# Shaping a minibinder against RecX

The starting design is a 65-residue minibinder that lays two helices against the regulatory protein RecX from Bacillota. All structures and binding changes described here are computed predictions, not experimental observations.

Target sequence: MNDEARQRALKILERRDVSRKMLLDKLTEKGISNTDAEEVADWLCGLGVVNDERFAGLVVRHYAAKGYGKRRICDELYRRGIDRELWDAALEELPETDDTVDRLLGAKLRGDVSPEGLQRAQGYLLRRGYSWDEIRAATERYLSGKDTP

Starting design: DDDDDESDEDDIELVAMSRSISSPAARRAKAALLELIRLQLEAPNGLVTPSELEAARERYRRATQ

Here is the predicted structure of the unmutated complex.
């Protein structure tokens, strides 16, 4: 097994967690052959240092805390090469989103409930990965709450 | 970037993610595991005694309890 590839992989892992795909990409980016990178990644997966199930949980918790919705979180899981069969278990860690969606909607509207203001704010939430059902429910809560402090 | 500065936005985000959601216990367990792996790599070369390797195994075992 390529010693440079092993040492580089350990250096990467000392700094942060990565998915298997991210490790492969980082090693090949540094000039390690695909074969050597796969051999090292399989070795570290077997030792448990690289673990896509654990990493998926980190992704979900991190992006949920930054106020992203499920669709955006799934995009991040996809981009990092996490097998689809691992997504459901990771996504069970998503917290309830109503308070976050309400806060983001209110911040974006800033009191502008014109059709144009609503469209802008709802488009923003859609791009952050919230479902239309979530956005519509938050909009209804916001408009009902306008008459009460 | 002589320090393998992987300074793209994803790398910065991942470092922050690992730090913000890792407990001190989780960080100790990872460090112990990486040390054990390093010693296992050097053992065939005669650079690590069986006693040193077993001590590293025990440290990892304790870190995961």
């Amino acid at each position: 097994m390529n010693d440079e590839a092993r040492q580089r992989a350990l250096k990467i892992l000392e700094r942060r967690d990565v998915s298997r795909k991210m490790l492969l990409d980082k090693l090949t980016e540094k000039g390690i052959s695909n074969t050597d990178a796969e051999e090292v990644a399989d070795w570290l997966c077997g030792l448990g240092v690289v673990n896509d199930e654990r990493f998926a949980g980190l992704v979900v918790r991190h992006y949920a805390a930054k106020g992203y919705g499920k669709r955006r979180i799934c995009d991040e899981l996809y981009r990092r090469g996490i097998d689809r069969e691992l997504w459901d278990a990771a996504l069970e860690e998503l917290p309830e989103t109503d308070d976050t969606v309400d806060r983001l909607l209110g911040a974006k509207l800033r009191g502008d409930v014109s059709p144009e203001g609503l469209q802008r704010a709802q488009g923003y939430l859609l791009r952050r990965g919230y479902s239309w059902d979530e956005i519509r429910a938050a909009t209804e809560r916001y408009l009902s709450g306008k008459d009460t402090p | 970037d002589d320090d393998d500065d992987e300074s793209d936005e994803d790398d910065i985000e991942l470092v922050a993610m690992s730090r913000s959601i890792s407990s001190p216990a989780a960080r100790r367990a990872k460090a112990a595991l990486l040390e054990l792996i390093r010693l296992q790599l050097e053992a065939p070369n005669g650079l690590v005694t069986p006693s040193e390797l077993e001590a590293a195994r025990e440290r990892y075992r304790r870190a995961t309890q």

On the binder's first helix, L14, M17 and I21 cover a patch that includes target M22, F55, L58 and V59, while nearby acidic side chains pair with target arginines and lysines. On the second helix, binder K30 forms a salt bridge with target D17, and binder L33, L34, I37 and L41 line a surface including target L13, W43, L47 and V49. An acidic N-terminal loop adds further charge pairing. Every change below is made in the binder.

## The two helices and their partners

Problem: What do D11→F and Q40→E do to the starting design?

Solution: The mutant is a better predicted binder, and both changes carry forward. Binder D11 forms salt bridges with target R16 and K26, whereas F11 rests against target R15 and R16, plausibly because aromatic rings stack well with arginine. Position 40 has no lasting contact either way, and binder I37 loses target V49. The contacts point to F11, but neither change is tested alone.

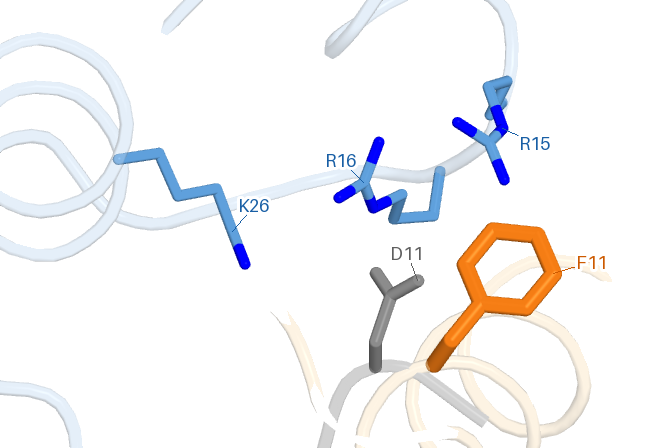
D11→F near target R15, R16 and K26, with the old side chain gray, the new one orange and target residues blue. Each close-up shows one of several predicted models, with close polar atoms joined by dashes; the text follows the consensus of the predictions, so the two can differ.

Problem: How does R38→H compare with the best design so far?

Solution: It ranks far worse and is dropped. Binder R38 makes a salt bridge with target E14, and with histidine there the binder cannot be placed reliably. Being shorter and mostly uncharged, histidine probably cannot replace that pairing.

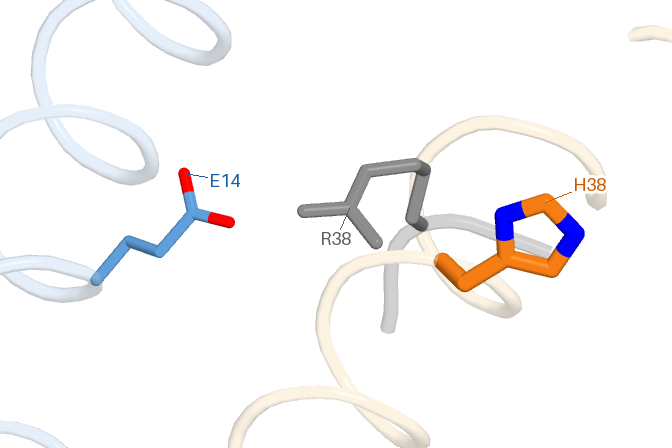
R38→H beside target E14.

Problem: What happens with I21→P and R38→L?

Solution: The modelled interface deteriorates sharply, so neither stays. Binder I21 lies against target L58, R61 and H62, and binder R38 pairs with target E14, but the mutant's placement is too uncertain to show contacts. Proline may distort the first helix and leucine cannot form a salt bridge, so either could be responsible.

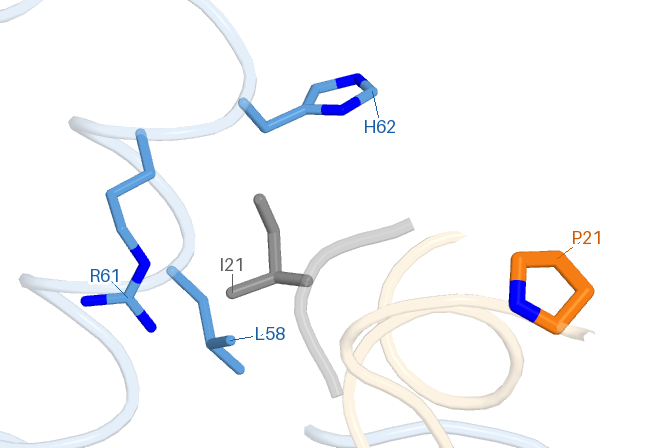
I21→P laid onto the earlier design's pose, with target L58, R61 and H62.

Problem: How do M17→I and L41→I fare together?

Solution: The mutant ranks about the same and is not kept. Binder residue 17 trades target F55 for Y63 while keeping L58, V59 and H62, and binder residue 41 still meets target R6 and W43. One hydrophobic side chain seems to stand in for another.

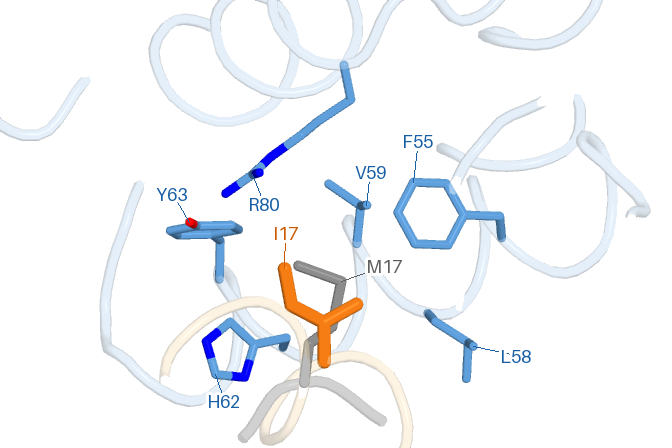
M17→I among target F55, L58, V59, H62, Y63 and R80.

Problem: What does I21→S do alone?

Solution: This is a far better predicted binder and becomes the best design so far. Isoleucine only leans on target L58, R61 and H62. Serine still touches L58, hydrogen-bonds to the target backbone at L58 and H62, and bonds to target R61 through its own backbone. A small polar side chain probably lets the helix settle close enough to make these bonds.

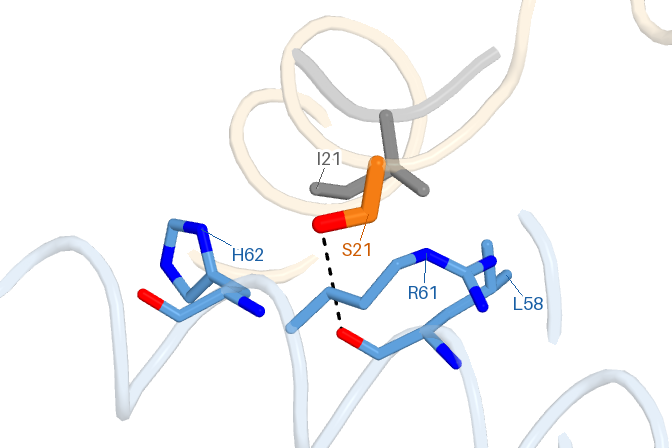
I21→S with target L58, R61 and H62.

Problem: What follows from S22→I with R38→H?

Solution: The pair underperforms badly in silico and is discarded. Binder I22 rests on target L58, which serine only grazes, but binder S21 loses its bonds to the target backbone. Binder H38 also gives up arginine's hydrogen bond to target Q7 and salt bridge with E14. Both sets of losses may contribute.

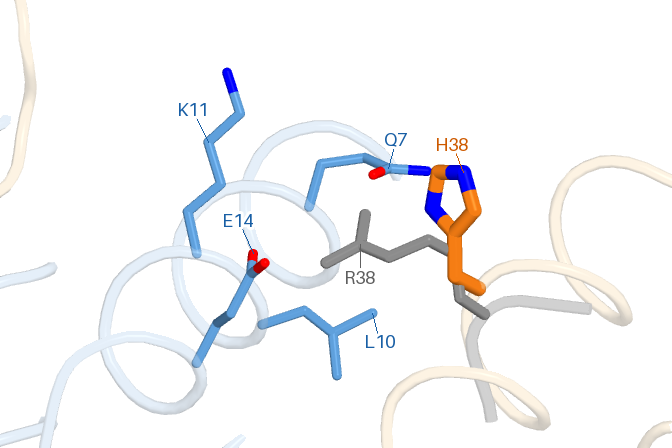
R38→H near target Q7, L10, K11 and E14.

## The acidic loop and the second helix

Problem: How does the design respond to E6→P and I37→L?

Solution: It ranks better, and both changes join the best design so far. Proline drops the salt bridges from binder E6 to target R16 and K26, but binder D2 now pairs with target K30, and the backbone of binder D3 bonds to target R16. Binder L37 meets target L10, W43 and L47, just as isoleucine does. A rearranged loop or a snugger leucine could explain the gain. Among other shifts, binder R38 loses its salt bridge with target E14.

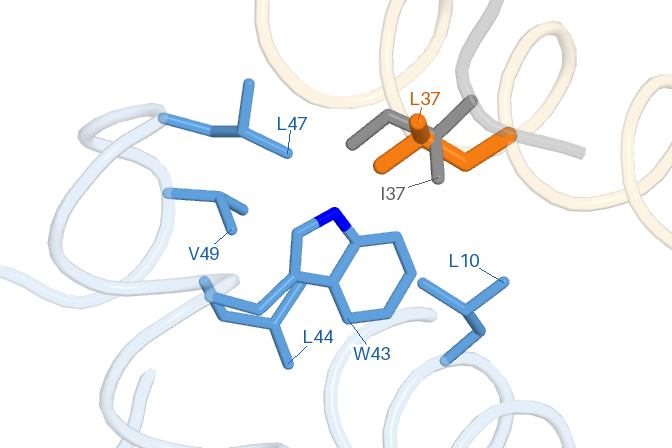
I37→L among target L10, W43, L44, L47 and V49.

Problem: What do R38→H and L41→I do in this setting?

Solution: Predicted binding hardly moves, and neither is adopted. Arginine and histidine at binder position 38 both merely brush target L10, so there is apparently no longer a bridge to lose. Binder I41 keeps target R6 and Q7 and adds target D3.

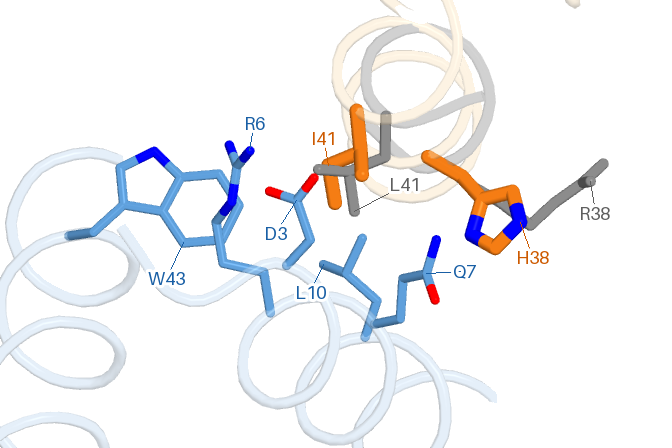
L41→I and R38→H with target D3, R6, Q7, L10 and W43.

Problem: And L41→I by itself?

Solution: It ranks level with the best design so far, so leucine stays. Isoleucine again reaches target D3 as well as R6 and Q7, while binder L33 replaces L34 against target V49. The site seems to accept either shape.

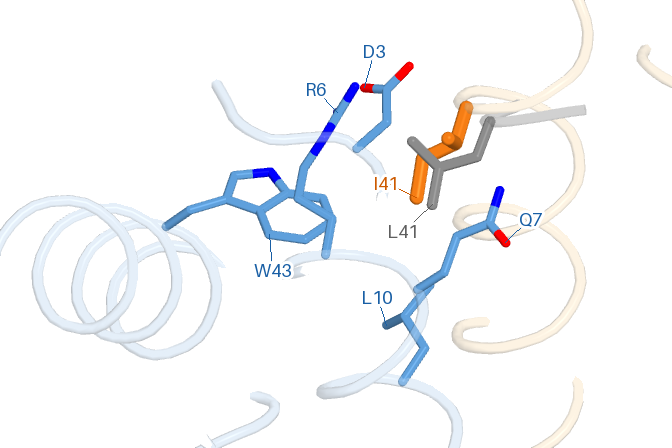
L41→I near target D3, R6, Q7, L10 and W43.

Problem: What comes of combining E9→P and R38→H?

Solution: The mutant performs much the same in silico and is set aside. Binder position 9 makes no steady contact with either residue. Binder H38 goes beyond arginine's light touch, meeting target L10 and hydrogen-bonding to E14. Binder D2 and D3 lose their recent links to the target, which may offset that gain.

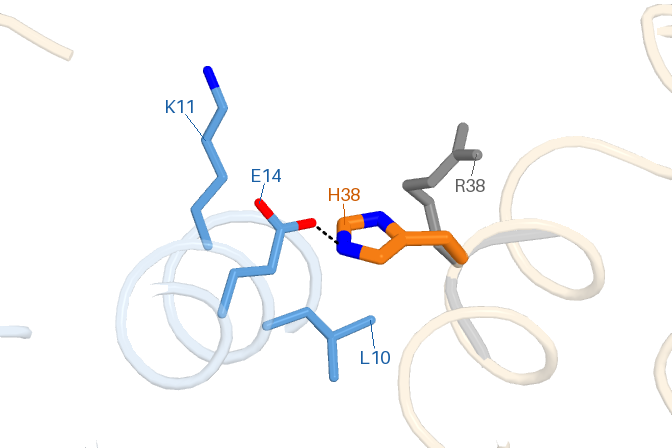
R38→H beside target L10, K11 and E14.

## The hydrophobic face of the first helix

Problem: Where does M17→I with R38→H rank?

Solution: About level, and the best design so far stands. Binder I17 again exchanges target F55 for Y63, swapping one aromatic neighbour for another, and binder position 38 still only skims target L10.

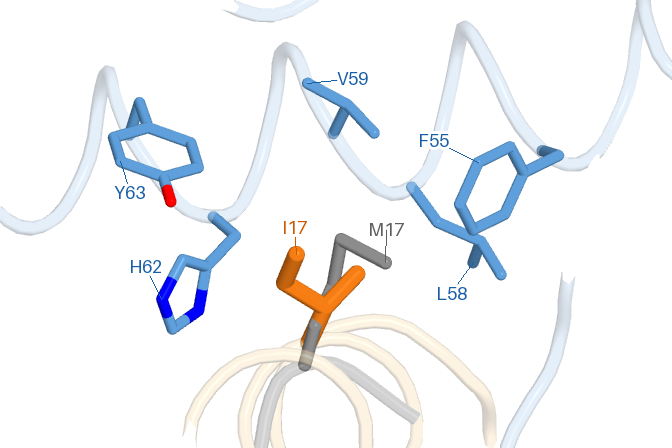
M17→I with target F55, L58, V59, H62 and Y63.

Problem: What is the effect of L14→I and V15→A?

Solution: The result is a poorer predicted binder, which is not kept. Binder I14 retains target R16 and M22 but exchanges F55 for R80. Binder A15 scarcely reaches target R15, where valine sits in contact, and some polar links vanish elsewhere. Looser packing is a likely cause, though the two changes cannot be separated.

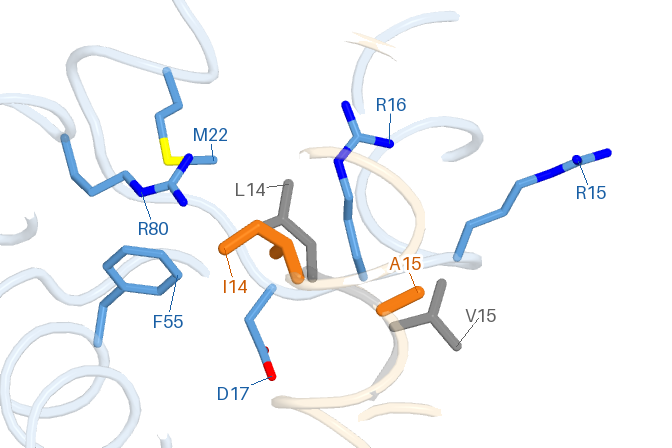
L14→I and V15→A among target R15, R16, D17, M22, F55 and R80.

Problem: What about D1→N together with M17→I?

Solution: The modelled interface holds steady, and neither carries forward. Binder residue 1 moves from grazing target R8 to grazing target K30, so its charge probably matters little. Binder I17 repeats its shift from target F55 to Y63.

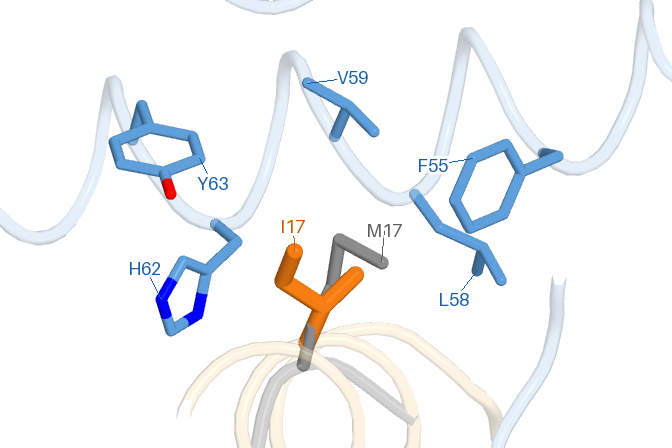
M17→I beside target F55, L58, V59, H62 and Y63.

## Polar contacts and the patch around target W43

Problem: How do K30→I and L37→M affect the design?

Solution: The mutant ranks far worse and is rejected. Binder K30 hydrogen-bonds to the target backbone at L13 and R16 and pairs with target D17, while binder L37 nestles against target L10, W43 and L47. No dependable arrangement emerges for the mutant. Isoleucine's side chain cannot make lysine's polar bonds, which is a plausible cause, but methionine may also fit poorly.

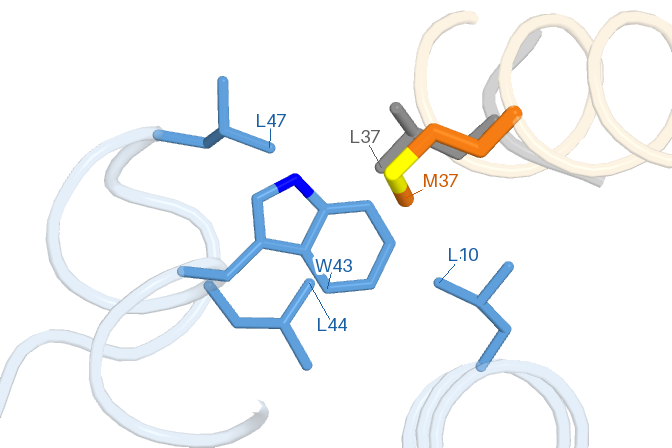
L37→M laid onto the earlier design's pose, with target L10, W43, L44 and L47.

Problem: What does S20→N do?

Solution: It leaves predicted binding about the same, and serine remains. Asparagine loses serine's hydrogen bond to target H62, and binder S21 loses its bond to that residue's backbone. These particular bonds therefore appear dispensable.

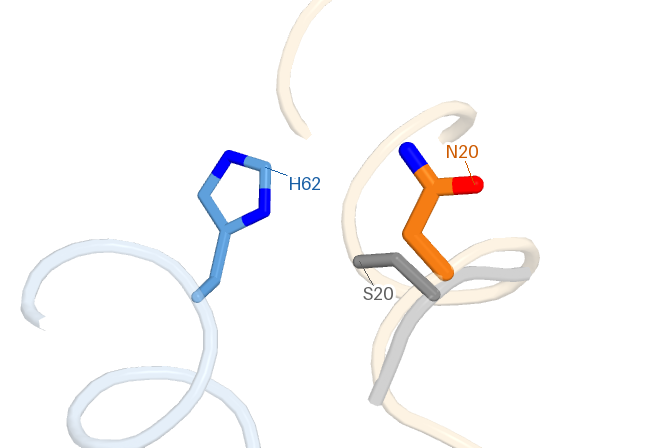
S20→N beside target H62.

Problem: How does the pair L37→V and R38→K perform?

Solution: It underperforms in silico and is left behind. Binder V37 keeps target L10, W43 and L47, and binder K38 gains a salt bridge with target E14, so their contacts do not explain the decline. The smaller valine may fill its patch less well. Elsewhere, binder K30 stops lying against target L13, and binder L41 leaves target Q7.

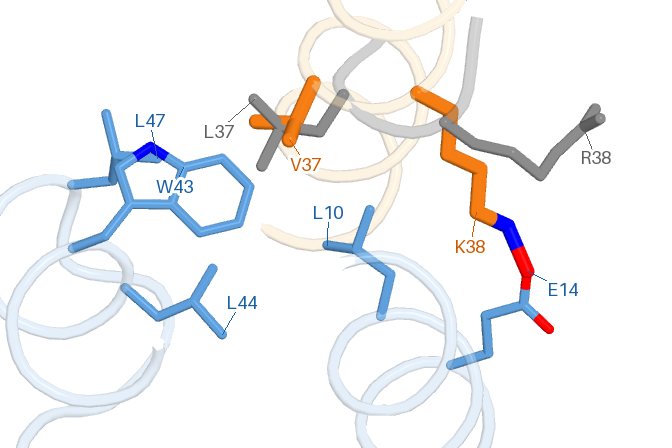
L37→V and R38→K with target L10, E14, W43, L44 and L47.

Problem: What does R38→H alone do to the best design so far?

Solution: The ranking is essentially unchanged, and arginine stays. Either side chain only grazes target L10, though binder L34 loses target V49 in the mutant. The same change is very costly when arginine pairs with target E14, which suggests that its effect depends on what arginine is doing in that design.

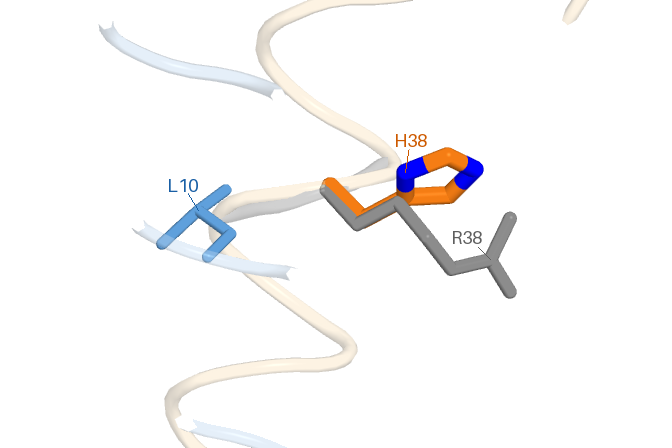
R38→H near target L10.

## The whole interface

The best design overall carries E6→P, D11→F, I21→S, I37→L and Q40→E. It is a far better predicted binder than the start, and its interface is modelled with confidence.

Final design: DDDDDPSDEDFIELVAMSRSSSSPAARRAKAALLELLRLELEAPNGLVTPSELEAARERYRRATQ

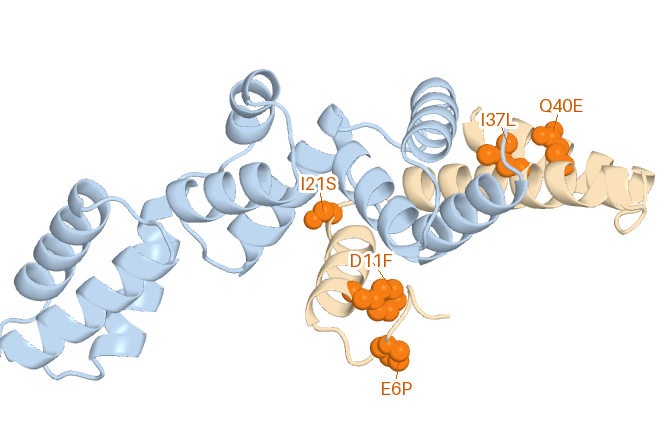
The final complex, with the target pale blue, the binder pale orange and side chains that differ from the start as orange spheres.

On the first helix, the predictions favor a small polar serine at binder position 21, close to target L58, R61 and H62, which is the clearest gain from a single change. Beside it they favor a hydrophobic face, with binder F11, L14 and V15 covering target R15, R16, M22 and F55, and methionine or isoleucine at position 17. Acidic binder residues at 2, 3, 4, 10 and 13 complement the target's positive charges, although they are not tested individually.

On the second helix, the favored design keeps lysine at binder position 30 to engage target D17 and the nearby backbone, and leucine at 37 against target L10, W43 and L47. Binder position 41 accepts leucine or isoleucine, and arginine is the safer choice at 38, especially when it reaches target E14. The predictions argue against proline at 21, isoleucine at 14, 22 or 30, alanine at 15, and valine or methionine at 37, though each of these is seen only alongside another change.